Designing an antibody against a TNT 1-94 Pol polyprotein

The target is the retrovirus-related Pol polyprotein from transposon TNT 1-94 of Triticinae, and the sequence used here may represent a single domain.

Target sequence: MALRSKLDDIKKLDSSAITYFNKIKVLADTLTSIGRPLSDEEFASYVIKGLDAEYDNLAEAVHNAKPPLPPHELFSRLLFTEQRIEA

The binder is an antibody Fv, with heavy chain (HC) and light chain (LC) variable domains.

Starting design: VH: QVQLVQSGAEVKKPGASVKVSCRASGYSITYSVMSWVRQAPGQGLEWMGWIIRLYDMTDYSQKLQGRVTMTTDTSTNTVYMELRTLQSDDTAVYYCARSPIPIFSDDSHYGMDVWGQGTTVTVSS VL: DVVMTQSPLSLPVTLGQPASISCRSSQSLLQSNGDSYLNWFQQGPGQSPRRLIYKVSNRASGVPDRFSGSGSGTDFTLKISRVEAEDVGVYYCMQTSQGQFTFGGGTKVEIK

The target site comprises helical residues near the N terminus (A2, L3, K6), a helical stretch from N22 to I34, the loop from G35 to S39, and helical E42. Numbering is sequential along each chain, and binder residues always carry HC or LC. All structures and binding effects are computational predictions, with no experimental measurement behind them. Each step mutates the baseline, the best design so far, which at first has no reliably modelled position on the target.

Step 1 combines HC P to F at position 102 with LC T to L at position 96 and G to Y at position 99. The prediction is essentially unchanged. These larger side chains in CDR-H3 and CDR-L3 leave the docking uncertain, so there are no contacts to interpret, and the starting design stays.

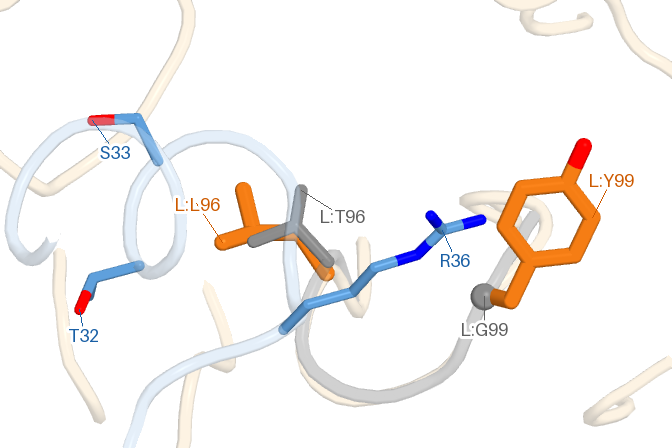
LC T96L and G99Y near target T32, S33 and R36, with the old binder laid onto the new pose, old side chains gray, new ones orange and target residues blue. Here and below, any dashes link polar atoms that lie close in one sampled model; a bond that most other predictions lack is treated as absent in the text.

Step 2 changes HC Y to D at position 55, LC Y to I at position 37 and LC G to V at position 99. It comes out behind in the prediction. Neither design docks convincingly, so contacts cannot explain the difference.

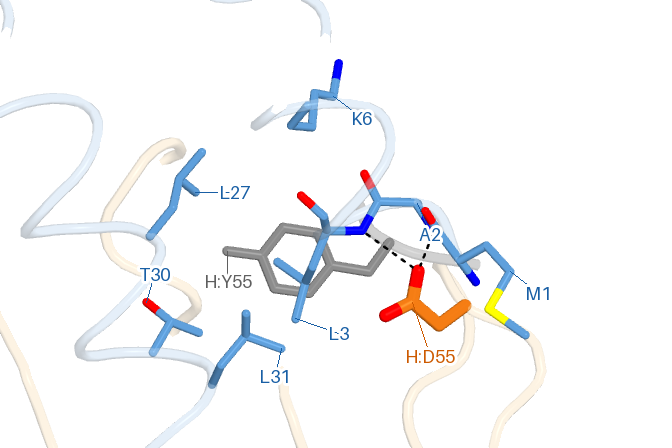
HC Y55D with target L3, K6, L27 and T30.

Step 3 mutates HC M to E at position 57, in CDR-H2. The modelled interface improves greatly. A defined pose emerges, in which HC E57 rests against target L3 and K6 and forms a salt bridge with K6. Methionine cannot pair with a lysine's charge, so the new carboxylate plausibly anchors the binder. This becomes the baseline.

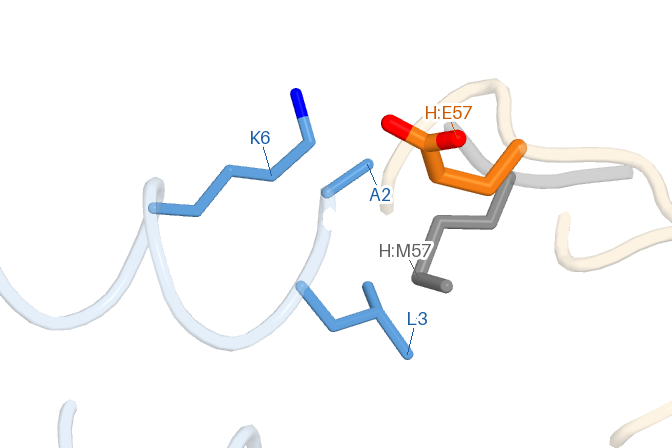
HC M57E with target A2, L3 and K6, the old binder laid onto the new pose.

Step 4, HC W to I at position 50, gives a predicted loss. Both CDR-H2 side chains contact target I34, but the mutant loses backbone hydrogen bonds from HC P100 to target S33 and from LC T96 to target R36. The broad indole may hold the neighboring loops in place better than isoleucine can.

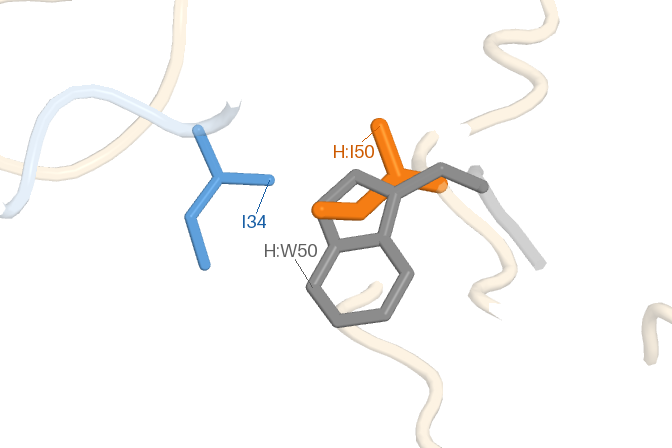
HC W50I with target I34.

In step 5, LC Q to H at position 98, predicted affinity is lower. Either residue only grazes target R36 from CDR-L3. Farther away, HC I103 loses its contact with target K25 and its hydrogen bond to D29, and HC F104 leaves V26. The local contacts do not explain why.

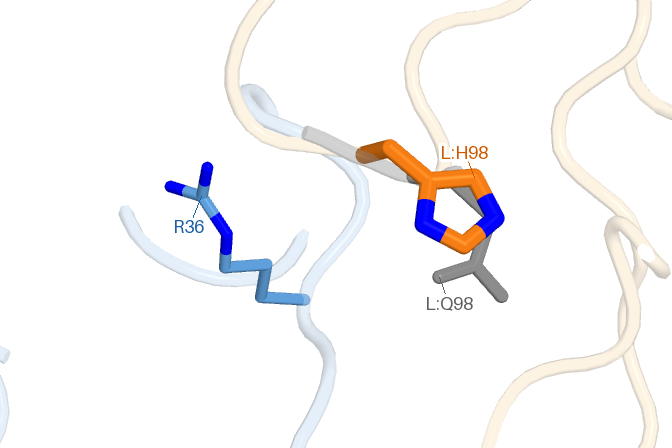
LC Q98H with target R36.

Step 6, LC G to S at position 99, is expected to hurt badly. The glycine backbone hydrogen-bonds to target R36, whereas serine makes no lasting contact. Glycine probably allows a backbone shape or close approach that even a small side chain disturbs.

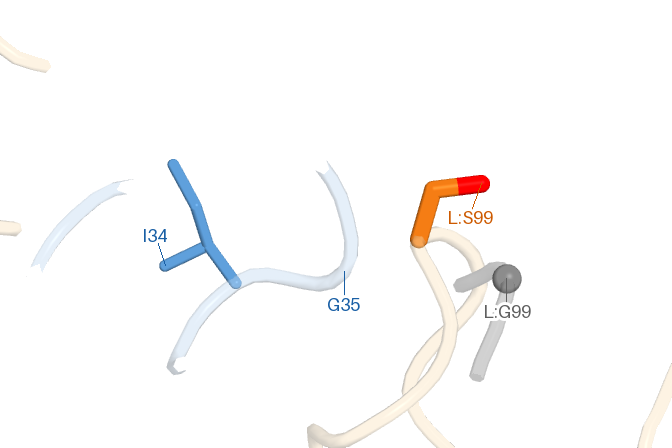
LC G99S with target I34 and G35, the old binder laid onto the new pose.

Step 7 introduces HC P to Y at position 100, and the modelled interface deteriorates sharply. The proline's backbone hydrogen bond to target S33 disappears, and tyrosine finds no stable partner. CDR-H3 gains contacts with target N22 and S33 but loses others with K25 and D29, suggesting that the rigid proline helps shape this loop.

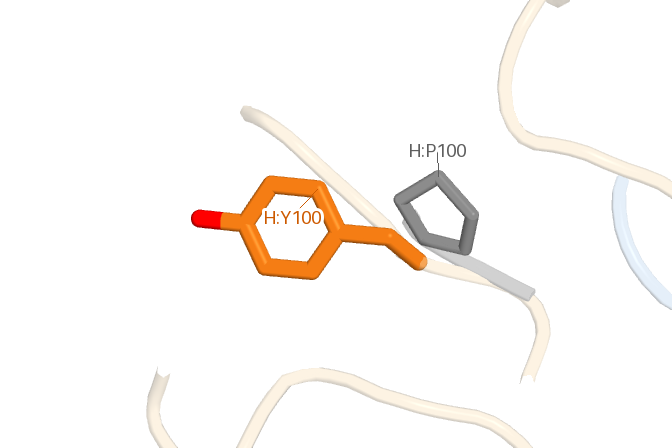
HC P100Y, with no target residue close enough to be drawn.

Step 8 combines HC R to E at position 53, HC H to T at position 109 and LC S to V at position 32. Together they yield a predicted gain. Neither HC position engages the target consistently, before or after. In CDR-L1, serine's hydrogen bond to the target P37 backbone gives way to valine's contact with S39, and LC Q31 loses its bond to the G35 backbone. No single mutation can take the credit, and all three enter the baseline.

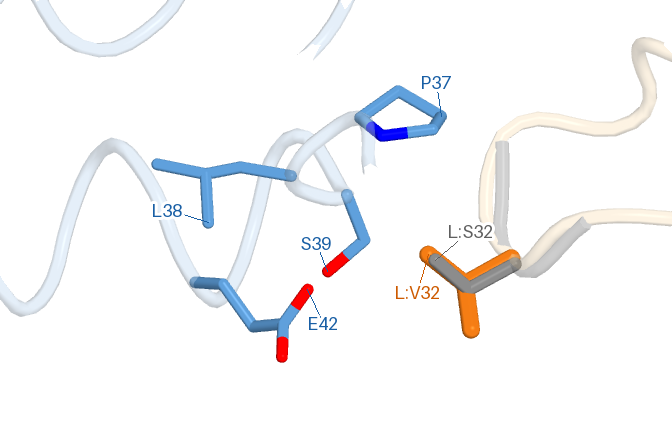
LC S32V with target P37, L38, S39 and E42.

Step 9, HC Y to P at position 55, comes out far behind in the prediction. From CDR-H2, the tyrosine lies against target L3, K6, L27 and T30 and hydrogen-bonds to the L27 backbone, bridging two helical segments. Proline reaches only A2 and L3, and the nearby salt bridge from HC E57 to K6 breaks.

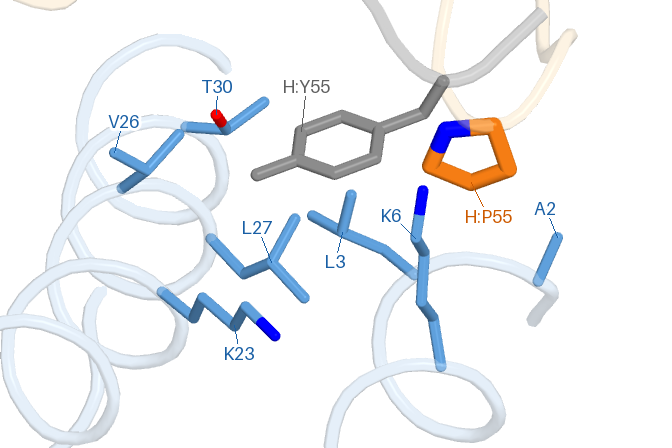
HC Y55P with target A2, L3, K6, L27 and T30.

Step 10 tries HC Y to T at position 55, and predicted affinity is lower. Threonine keeps target L3 and K6 but misses L27 and T30, and the HC E57 salt bridge is lost. A hydroxyl on so short a side chain apparently cannot replace tyrosine's reach.

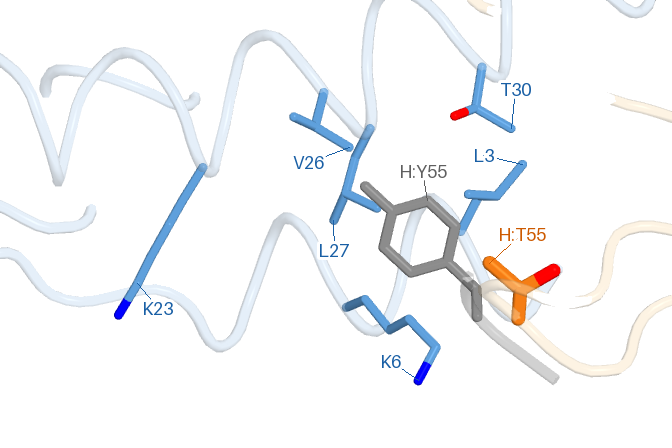
HC Y55T with target L3, K6, L27 and T30.

Step 11, HC Y to D at position 55, brings a large predicted loss. Aspartate contacts target A2, L3 and K6 and hydrogen-bonds to the L3 backbone, while HC L54 picks up L27. Yet HC E57 parts from K6, and the added acid forms no replacement salt bridge. Again a short residue seems unable to span the site.

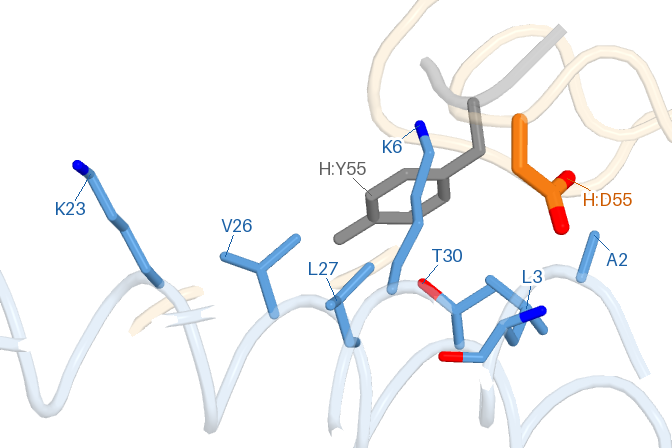
HC Y55D with target A2, L3, K6, L27 and T30.

Step 12 makes HC V to I at position 33, LC Y to N at position 37 and LC G to P at position 99. The modelled interface deteriorates markedly. HC I33 retains the contact with target I34. LC Y37 covers target T32, G35 and P37, whereas asparagine merely brushes T32. LC P99 touches G35 and R36 but lacks glycine's hydrogen bond. A salt bridge appears between HC D59 and target R36 without rescuing the design, and the blame cannot be divided among the mutations.

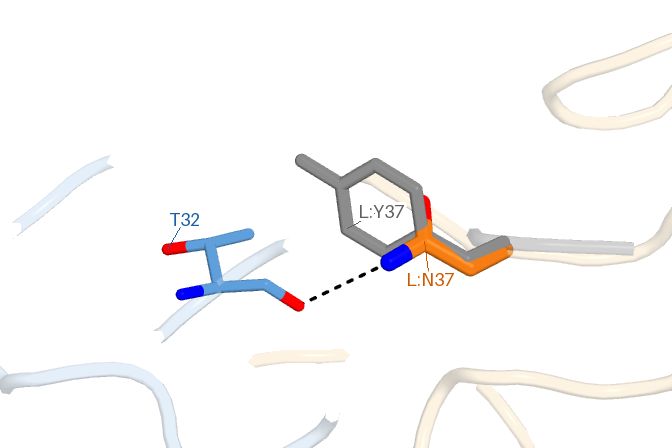
LC Y37N with target T32, the old binder laid onto the new pose.

Step 13, HC I to E at position 52, is expected to hurt greatly. Both CDR-H2 residues sit against target T30, so the contacts alone do not explain it. A likely cost is removing water from a carboxylate that has no positive partner, unlike HC E57.

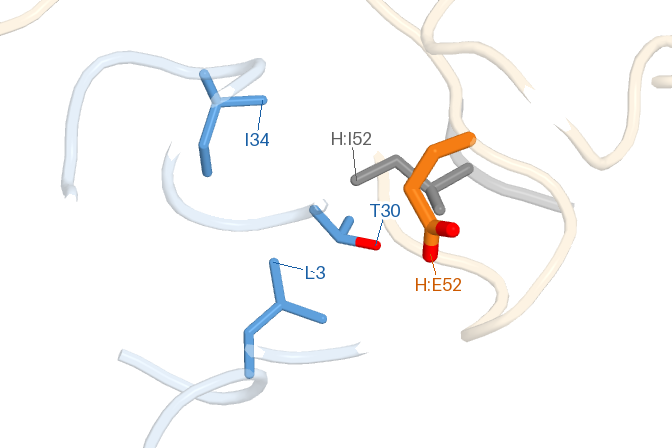
HC I52E with target L3, T30 and I34.

With step 14, HC S to Q at position 99, predicted affinity is higher. Serine makes no persistent contact from the base of CDR-H3, but the longer glutamine hydrogen-bonds to the target S33 backbone. HC Y110 now also rests on S33 and bonds to the backbones of S33 and G35. Backbone groups at a helix end often lack partners, so these bonds plausibly outweigh the lost HC P100 bond to S33 and LC Y37 contact with T32. The mutation joins the baseline.

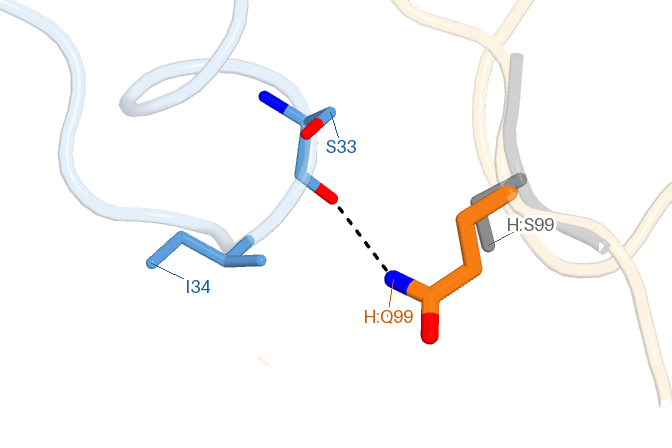
HC S99Q with target S33 and I34.

Step 15, HC I to V at position 103, leaves the prediction about level. Valine gives up target K25 but keeps V26, D29 and the backbone hydrogen bond to D29. The K25 contact therefore seems dispensable, though the baseline retains isoleucine.

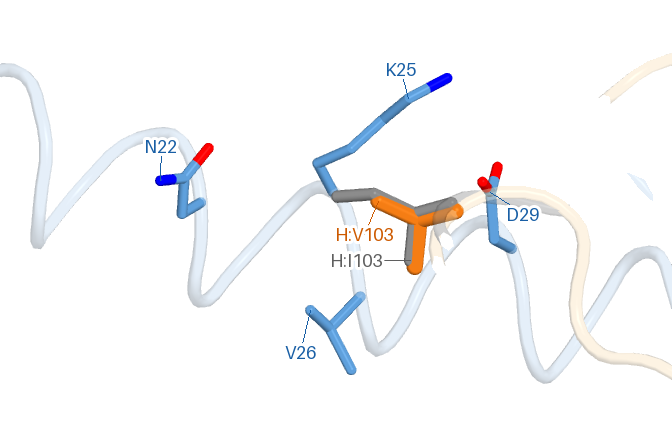
HC I103V with target K25, V26 and D29.

Step 16 combines HC F to G at position 104 with LC N to Y at position 33 and Y to D at position 37. The predicted loss is large. HC G104 lacks the ring that covers target V26, and HC I103 loses its bond to D29. LC Y33 contacts target L38 and S39 where asparagine meets P37, and LC D37 lets go of G35 and P37. Removing two aromatic contacts may be costly, but their effects are not separated.

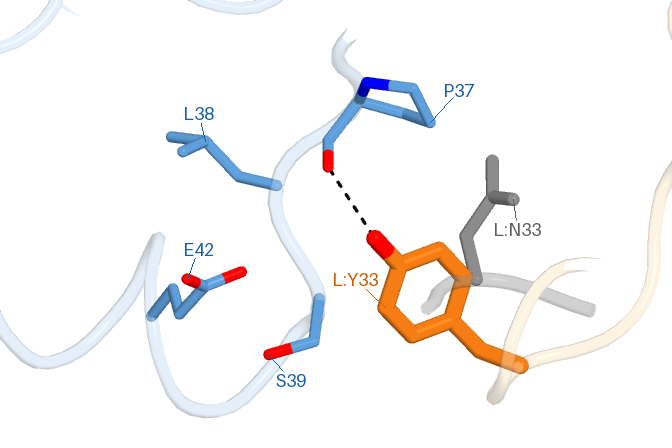
LC N33Y with target P37, L38, S39 and E42.

Step 17 applies HC Y to P at position 55 to the current baseline, and it comes out behind in the prediction. Proline again reaches only target A2 and L3. HC E57 trades its K6 salt bridge for contacts with target M1 and A2, including a hydrogen bond to the A2 backbone, which apparently do not compensate.

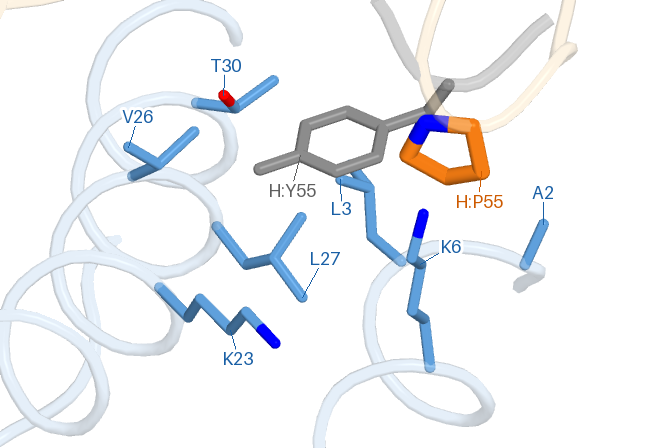
HC Y55P with target A2, L3, K6, L27 and T30.

Step 18 changes HC Y to M at position 55, P to K at position 102 and Y to H at position 110. Predicted affinity is much lower. Methionine touches the same target residues as tyrosine, but a backbone hydrogen bond to K6 replaces the bond to L27. Lysine, like proline, lies against target D29, with no salt bridge. Histidine keeps the S33 contact but loses the bonds to the S33 and G35 backbones. Any of the three could contribute.

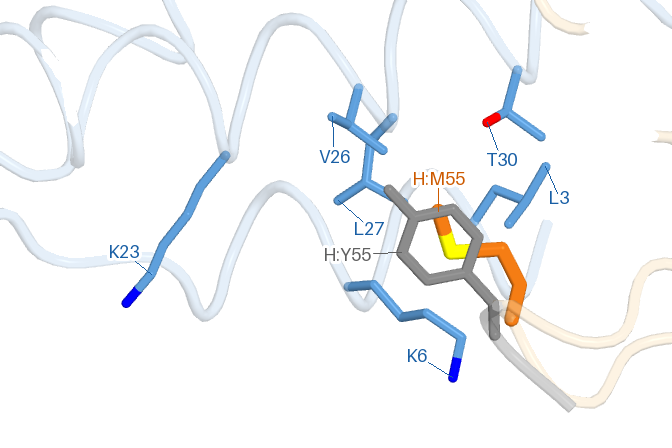
HC Y55M with target L3, K6, L27 and T30.

The best design overall comes from step 14 and carries HC E53, E57, Q99 and T109 and LC V32. It has a confidently modelled interface and comes out far ahead of the start in the prediction.

Final design: VH: QVQLVQSGAEVKKPGASVKVSCRASGYSITYSVMSWVRQAPGQGLEWMGWIIELYDETDYSQKLQGRVTMTTDTSTNTVYMELRTLQSDDTAVYYCARQPIPIFSDDSTYGMDVWGQGTTVTVSS VL: DVVMTQSPLSLPVTLGQPASISCRSSQSLLQVNGDSYLNWFQQGPGQSPRRLIYKVSNRASGVPDRFSGSGSGTDFTLKISRVEAEDVGVYYCMQTSQGQFTFGGGTKVEIK

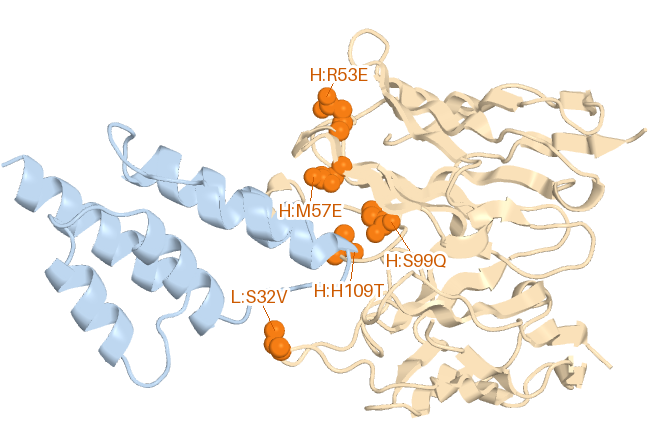
The final complex, with the target pale blue, the binder pale orange and side chains that differ from the start as orange spheres.

For this target, the predictions favor an acid at HC 57 to pair with target K6, beside a tyrosine at HC 55 spanning L3, K6, L27 and T30. Along the target helix they favor nonpolar side chains: HC W50 on I34, HC I52 on T30, and isoleucine or valine at HC 103 against V26 and D29. At the helix end, they favor glutamine at HC 99, with HC Y110 also bonding to the target backbone. HC P100 and LC G99 appear to preserve useful loop shapes, the latter joining LC T96 and S97 in backbone bonds to target R36. HC F104 on V26 and LC Y37 on G35 and P37 also carry contacts, though neither is tested alone. The predictions argue against short residues at HC 55, an acid at HC 52, isoleucine at HC 50, tyrosine at HC 100, histidine at LC 98 and even a small side chain at LC 99.